Researcher: What is the starting design, and how does it sit?

Modeller: It is a nanobody against a Gnk2-homologous domain-containing protein from flowering plants. All structures and binding effects here are computed, not measured.

Target: MMVVKTPLTLVLILALSSELAKGIPNTNLTQVLCNGAQYFKDDPFAISLAYVLAELVSTTPSRQGYDYHNISPYPNAFAYGHAACNNNTTTTSLTKQDCKTCLDSAKDNLLTSCDAQIGGRVLLVDCTMRYEQYPFDD

Starting nanobody: QVQLVESGGGLVQAGDSLRLSCAASGRTSDLIFMGWFRQAPGKERERVASIIVKDGEKDYADSVKGRFTISRDNAKRTLYLQMNTLKPEDTAVYYCAAISRSANEYWGQGTQVTVSS

Computed backbone of the complex, before any changes:
């Protein structure tokens, strides 16, 4: 179950800022959706999640099309992830380092906005990142 | 930031032992995972051994079980890999790695281990 979290005030502030930002990669946050359920600080899911998000940042830039799905290796609490960077060759050509930079920003936004929550998704202008406790299609 | 520095690599003969050390510095209180990885020429990097910082749970690749031991000291700033009964196939660059609660990934520069027959 995913609780739609629409931080309208936060989105408005970020959207106004993004109209003034023109850099590459464009890491302006455009959407946040978080599952409303939380896990405890010491929950084994926290370890699985950190592993999944770290691997999404480090590995996605080396995958075909800048698109990567993963699962944590720890069986006590699986985390499932997906990350993608903008791969549109006609408008913006992200380098591998640009993709990594965008996903690092996406990871930080995800952990800040969906703090201790069992699932979340962020959309930045140039990349996306999502995690859940269950396998998902998007 | 966290900095990781490996030491203890070298050239040894098959059957010998080596002990690798990884000194961690900086903001190490947030680390949740530490491990040793290795990469031989022309091969993908592989996990050798890992430890969950909170509970000390250890895991080993099948190829090293019974020969290698991962450990941390009581100060929790140095990670070790004791490598016994070394084989030529253990030849690789060995890397120390850590992951923080914020999902930041840190790597050392690596230390070369060469095992001659």
């Amino acid at each position: 179950m995913m609780v739609v979290k629409t931080p309208l005030t936060l989105v408005l502030i970020l959207a106004l800022s993004s109209e003034l930002a023109k850099g590459i990669p464009n890491t302006n946050l455009t959407q946040v959706l978080c599952n409303g359920a939380q896990y405890f600080k010491d929950d084994p899911f926290a370890i699985s999640l950190a592993y999944v998000l770290a691997e999404l940042v480090s590995t996605t830039p080396s995958r075909q099309g800048y698109d990567y799905h993963n699962i944590s290796p720890y069986p006590n609490a699986f985390a499932y992830g997906h990350a993608a960077c903008n791969n549109n060759t006609t408008t913006t050509s992200l380098t591998k380092q640009d993709c990594k930079t965008c996903l690092d920003s996406a990871k930080d936004n995800l952990l800040t906005s969906c703090d201790a929550q069992i699932g979340g998704r962020v959309l930045l202008v140039d990349c996306t990142m999502r995690y859940e406790q269950y396998p998902f299609d998007d | 930031q966290v900095q990781l520095v490996e030491s203890g690599g070298g050239l040894v003969q098959a059957g010998d032992s080596l002990r690798l050390s990884c000194a961690a510095s900086g903001r190490t209180s947030d680390l949740i995972f530490m491990g040793w990885f290795r990469q031989a020429p022309g091969k993908e990097r592989e996990r050798v051994a890992s430890i969950i910082v909170k509970d000390g749970e250890k895991d080993y690749a099948d190829s090293v079980k019974g020969r290698f031991t991962i450990s941390r000291d009581n100060a929790k700033r140095t990670l070790y890999l004791q490598m016994n009964t070394l084989k030529p196939e253990d030849t690789a660059v060995y890397y120390c790695a850590a992951i923080s609660r914020s999902a930041n990934e840190y790597w050392g520069q690596g230390t070369q281990v060469t095992v001659s027959s």

Numbering is sequential along each chain. The binder's I32 and F33 in CDR1 and I52 in CDR2 cover target I47 and Y74, while its K54 forms a salt bridge with target D42. In CDR3, I99 and A103 lie against the target helix bearing A50 and A54. N104 and the A103 backbone hydrogen-bond to target K107, and E105 to target S58.

Researcher: Would it bind better or worse after I52→W?

Modeller: Much worse, by prediction, with no reliable pose. Isoleucine rests against target I47 and Y74, and the bulkier indole may be hard to accommodate in this design.

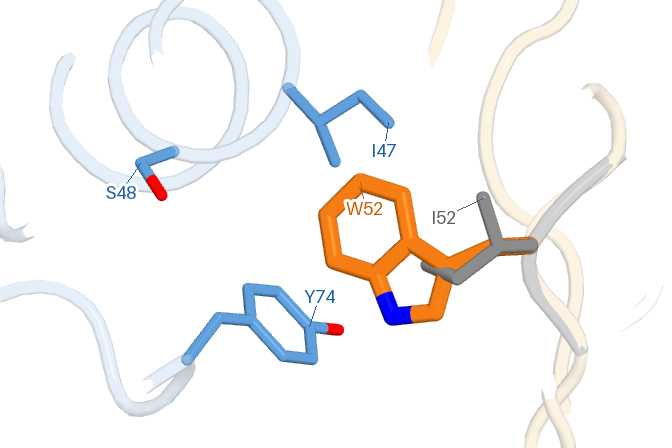
I52→W overlaid on the earlier pose near target I47, S48 and Y74, with the old side chain gray, the new orange and target residues blue. Each close-up shows one of several predicted models, with close polar atoms joined by dashes; the discussion ignores those that don't recur across predictions.

Researcher: What's the verdict on S102→R in CDR3?

Modeller: Favourable: predicted binding improves. Serine only grazes target K107 and L111, whereas arginine is long enough to lie against L111 and hydrogen-bond to T112. This becomes the baseline.

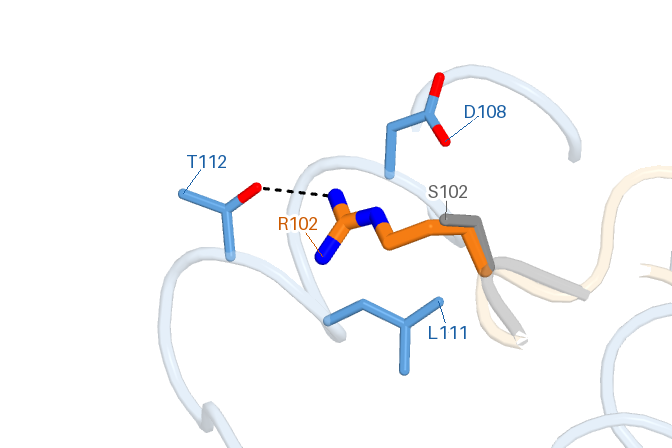
S102→R beside target D108, L111 and T112.

Researcher: How does I52→W alter recognition on this baseline?

Modeller: Modelled recognition worsens. Tryptophan adds target Y51 and P73 to isoleucine's contacts, and binder D55 gains a hydrogen bond to target Y74. But the binder loses K54's salt bridge, I99's packing on A50 and R102's hydrogen bond, which may outweigh those gains.

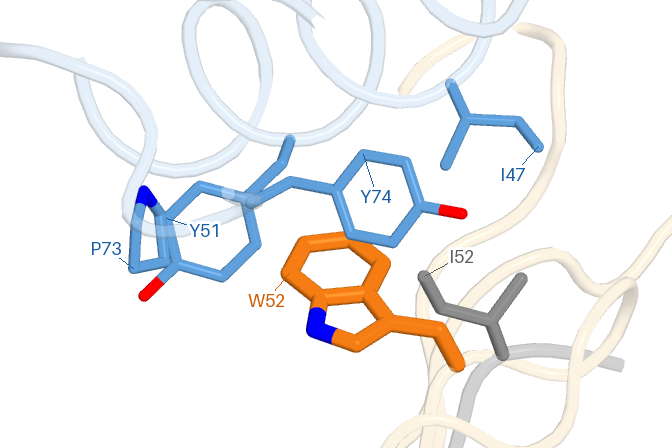
I52→W among target I47, Y51, P73 and Y74.

Researcher: Is binding better or worse after R101→M in CDR3?

Modeller: Neither, it should be similar. Arginine skims target K41 and A50, and methionine only A50, so the charge seems to matter little. R101 stays.

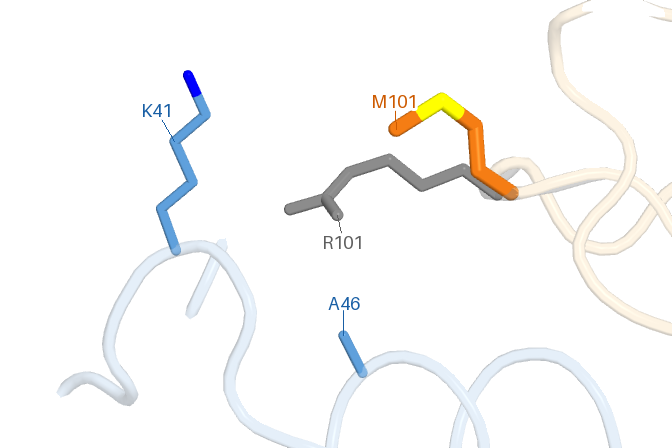
R101→M near target K41 and A46.

Researcher: What's the verdict on R102→S/E105→S?

Modeller: Favourable, with stronger predicted binding, and it becomes the baseline. Position 102 gives up its hold on target L111 and T112. E105 by now only brushes target A54 and S58, and serine brushes A54. Since arginine helped earlier, the gain probably comes from 105, perhaps by removing a poorly partnered charge.

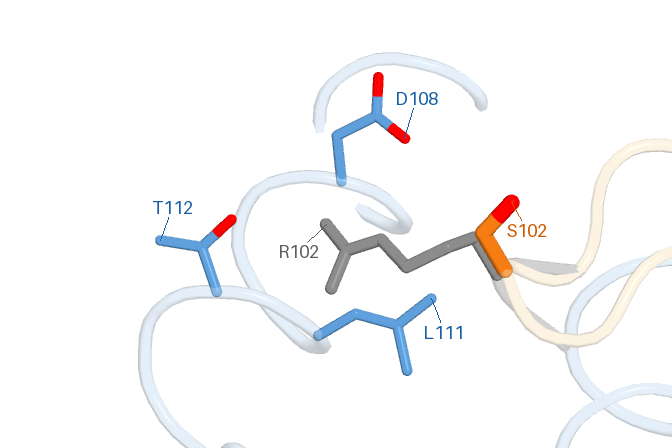
R102→S beside target D108, L111 and T112.

Researcher: How does I52→L alter recognition?

Modeller: Predicted recognition is about the same. Leucine, similarly sized and hydrophobic, keeps target Y74 but loses I47. The baseline retains isoleucine.

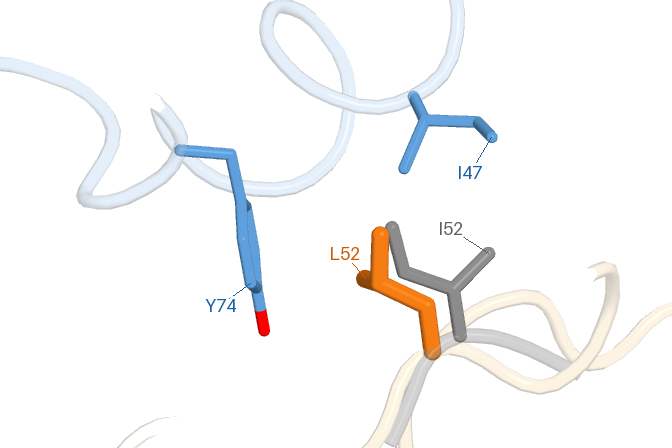
I52→L beside target I47 and Y74.

Researcher: Better or worse after I32→V/S100→G?

Modeller: Far worse, apparently: the prediction finds no dependable pose. Valine shortens a side chain resting on target I47. S100 hardly meets target A50, but glycine could loosen CDR3. Either might be responsible.

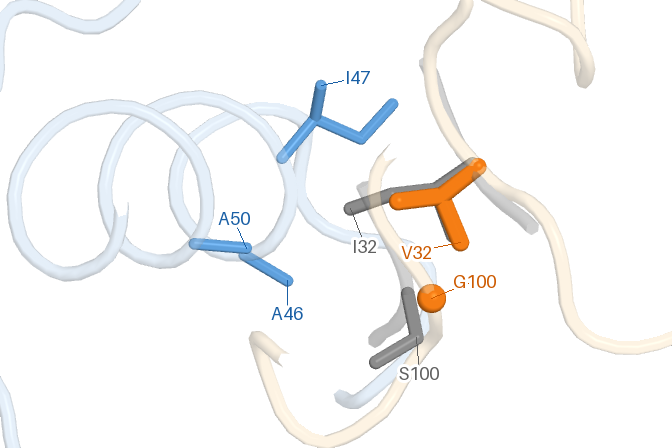
I32→V/S100→G overlaid on the earlier pose near target A46, I47 and A50.

Researcher: And the verdict on S50→F/N104→Y?

Modeller: Neutral. Computed binding hardly changes, so neither is kept. In CDR2, phenylalanine trades serine's hydrogen bond to target Y74 for packing on P73. Tyrosine loses the hydrogen bond to target K107, only grazing it and D104. Binder R47 gains a hydrogen bond to target Y51, and binder E57 packs against Y74, possibly compensating.

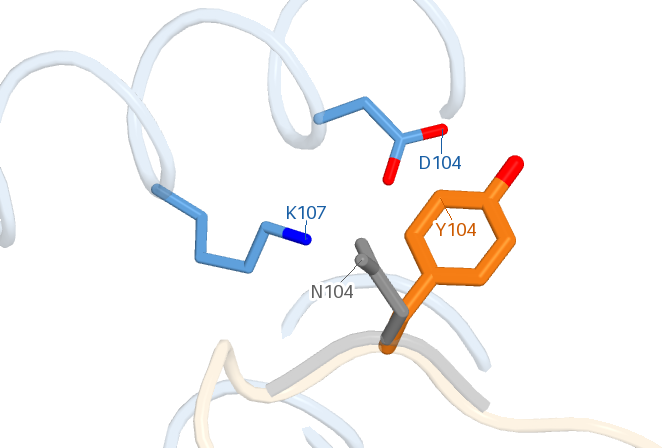
N104→Y near target D104 and K107.

Researcher: How does S105→H alter recognition?

Modeller: Predicted recognition worsens sharply, leaving no trustworthy pose. Serine's faint contact with target A54 doesn't explain that, though a ring may crowd the helix.

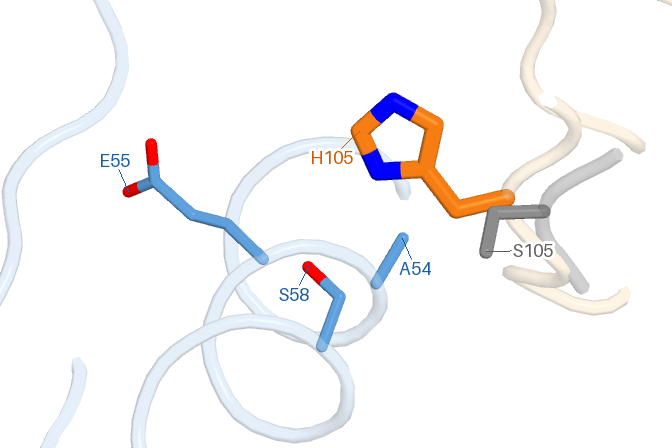
S105→H near target A54, E55 and S58.

Researcher: Would binding be better or worse after S50→G/A103→V?

Modeller: Much worse, with no convincing predicted pose. Glycine removes the hydroxyl that bonds to target Y74. A103 nestles against target A50 and K107, where a branched valine could displace its backbone hydrogen bond. The two effects can't be separated.

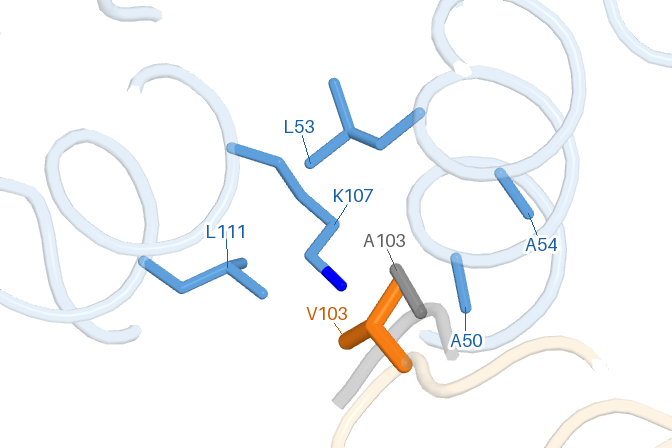
A103→V overlaid on the earlier pose near target A50, L53, A54, K107 and L111.

Researcher: What's the verdict on S102→N/A103→N?

Modeller: Strongly unfavourable in the prediction, with no settled pose. S102 has little contact to lose, so I suspect the larger, polar side chain in alanine's snug site, though neither mutation is tested alone.

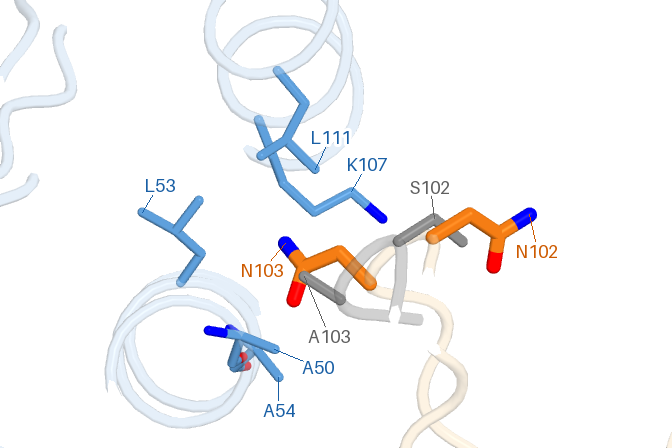
S102→N/A103→N overlaid on the earlier pose near target A50, L53, A54, K107 and L111.

Researcher: How does I52→V/A103→H alter recognition?

Modeller: Modelled recognition is far poorer, and the pose is uncertain. Valine offers less surface to target I47 and Y74, while histidine puts a ring where a methyl group fits. Crowding at 103 would be consistent with all three replacements, but each has a companion mutation.

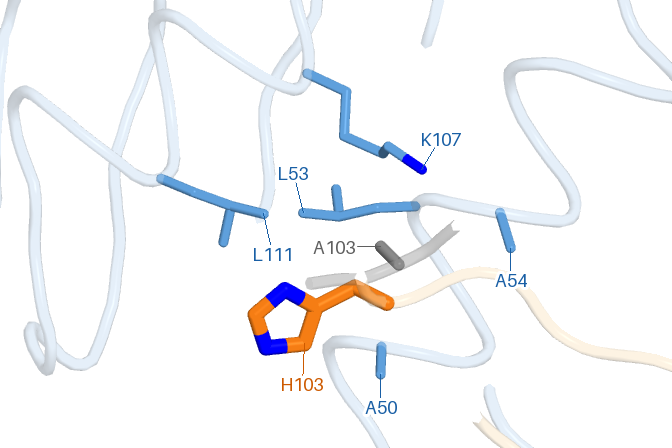
A103→H near target A50, L53, A54, K107 and L111.

Researcher: Better or worse after S102→R, now alongside S105?

Modeller: Better, by prediction. Serine's glancing contacts with target K107 and L111 give way to a hydrogen bond with T112, again suggesting that reach helps. The baseline now carries R102 and S105.

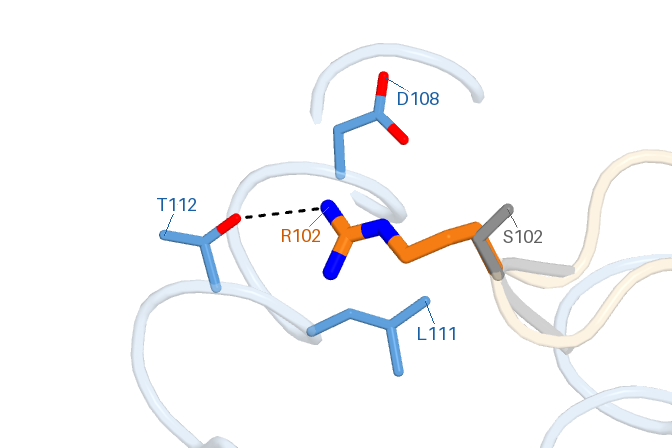
S102→R beside target D108, L111 and T112.

Researcher: What's the verdict on I52→L/R102→P?

Modeller: Unfavourable, with far weaker predicted binding and a different pose. Leucine meets target Q31 instead of I47 and Y74, and proline meets A84 instead of bonding to T112. Leucine alone was tolerated earlier, so proline may be distorting CDR3.

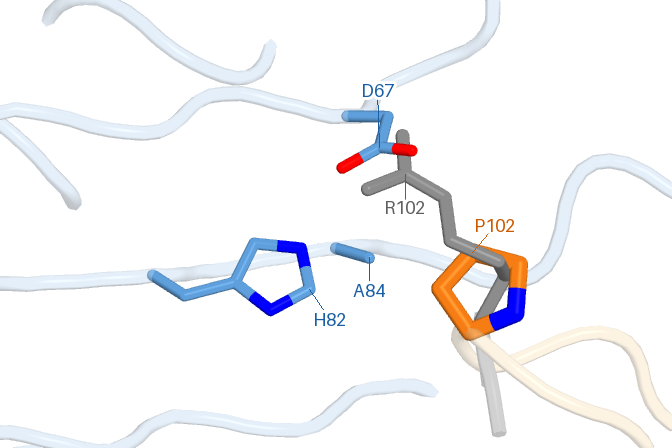
R102→P near target D67, H82 and A84, with the old binder overlaid on the new pose.

Researcher: How does I32→M/F33→H alter recognition?

Modeller: It worsens greatly in the prediction, which yields no reliable pose. I32 covers target I47, and F33 lies against Y51 and Y74. Flexible methionine and more polar histidine may suit that hydrophobic patch poorly, though I can't apportion the loss.

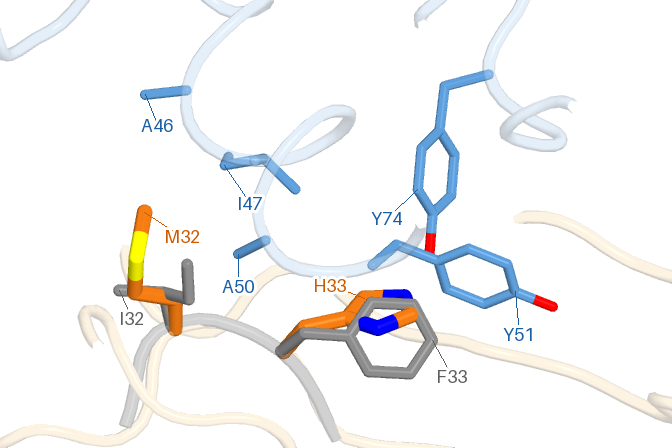
I32→M/F33→H near target A46, I47, A50, Y51 and Y74.

Researcher: Would it bind better or worse after I52→W/V53→P?

Modeller: Better, as modelled, and both join the baseline. Tryptophan again extends the contacts from target I47 and Y74 to Y51 and P73. Binder I32 gains target A50, and binder K54 packs against I47 and hydrogen-bonds to D42's backbone. Binder S50 and D59 lose their contacts with Y74.

Neither valine nor proline at 53 contacts the target steadily, so proline may shape CDR2 to accommodate the indole. However, the earlier tryptophan trials also lacked S105, so proline can't take sole credit.

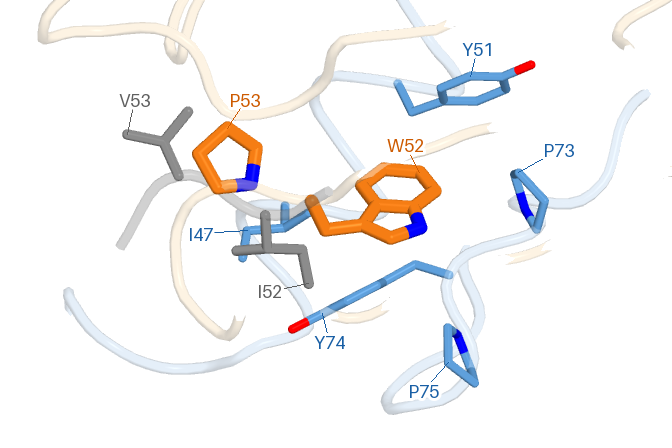
I52→W/V53→P near target I47, Y51, P73, Y74 and P75.

Researcher: What's the verdict on I99→M/R102→Y?

Modeller: Very unfavourable for predicted binding, with no dependable pose. Methionine may fit target Y51 and A54 less well than branched isoleucine. R102 now only skims target K107, L111 and T112, but a rigid ring might crowd them. Either mutation could matter.

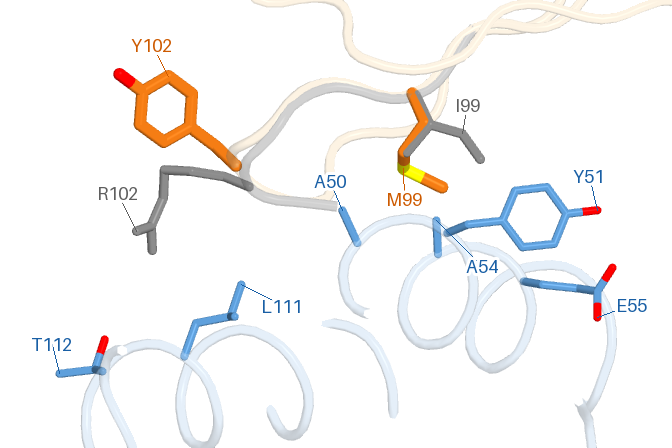
I99→M/R102→Y overlaid on the earlier pose near target A50, Y51, A54, E55, L111 and T112.

Researcher: Which design is best overall?

Modeller: The one carrying I52→W/V53→P/S102→R/E105→S. It is predicted to bind far better than the start, with a confidently modelled interface.

Its sequence: QVQLVESGGGLVQAGDSLRLSCAASGRTSDLIFMGWFRQAPGKERERVASIWPKDGEKDYADSVKGRFTISRDNAKRTLYLQMNTLKPEDTAVYYCAAISRRANSYWGQGTQVTVSS

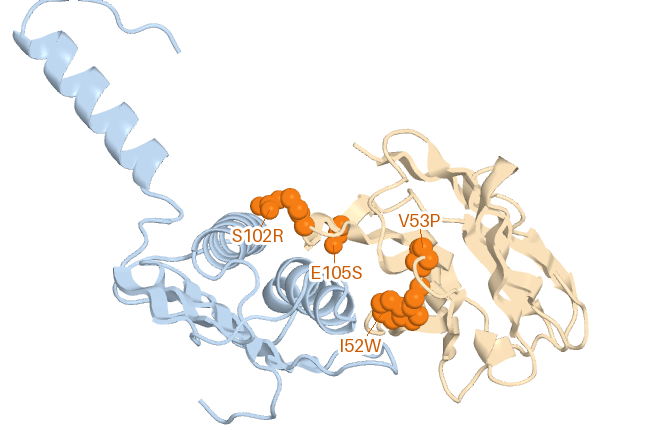
The whole final complex, with the target pale blue, the binder pale orange and side chains that differ from the start as orange spheres.

Researcher: What does this target want from a binder?

Modeller: The predictions favour hydrophobic cover over target I47, A50, Y51, A54, P73 and Y74, supplied by binder I32, F33, I99 and W52. That tryptophan helps only in the design with P53 and S105. Binder A103 fits closely against the target helices, its backbone joining N104 in hydrogen-bonding to target K107.

Polar contacts surround this core: binder K54 reaches target D42, D55 reaches Y74 and N76, and framework E44 forms a salt bridge with R63. Arginine is preferred to serine at binder 102, although its contacts vary, and a small serine suits 105.

The predictions argue against histidine at 105. Less certainly, since the evidence comes from paired mutations, they discourage enlarging A103, putting proline or tyrosine at 102, or replacing I32, F33 or I99.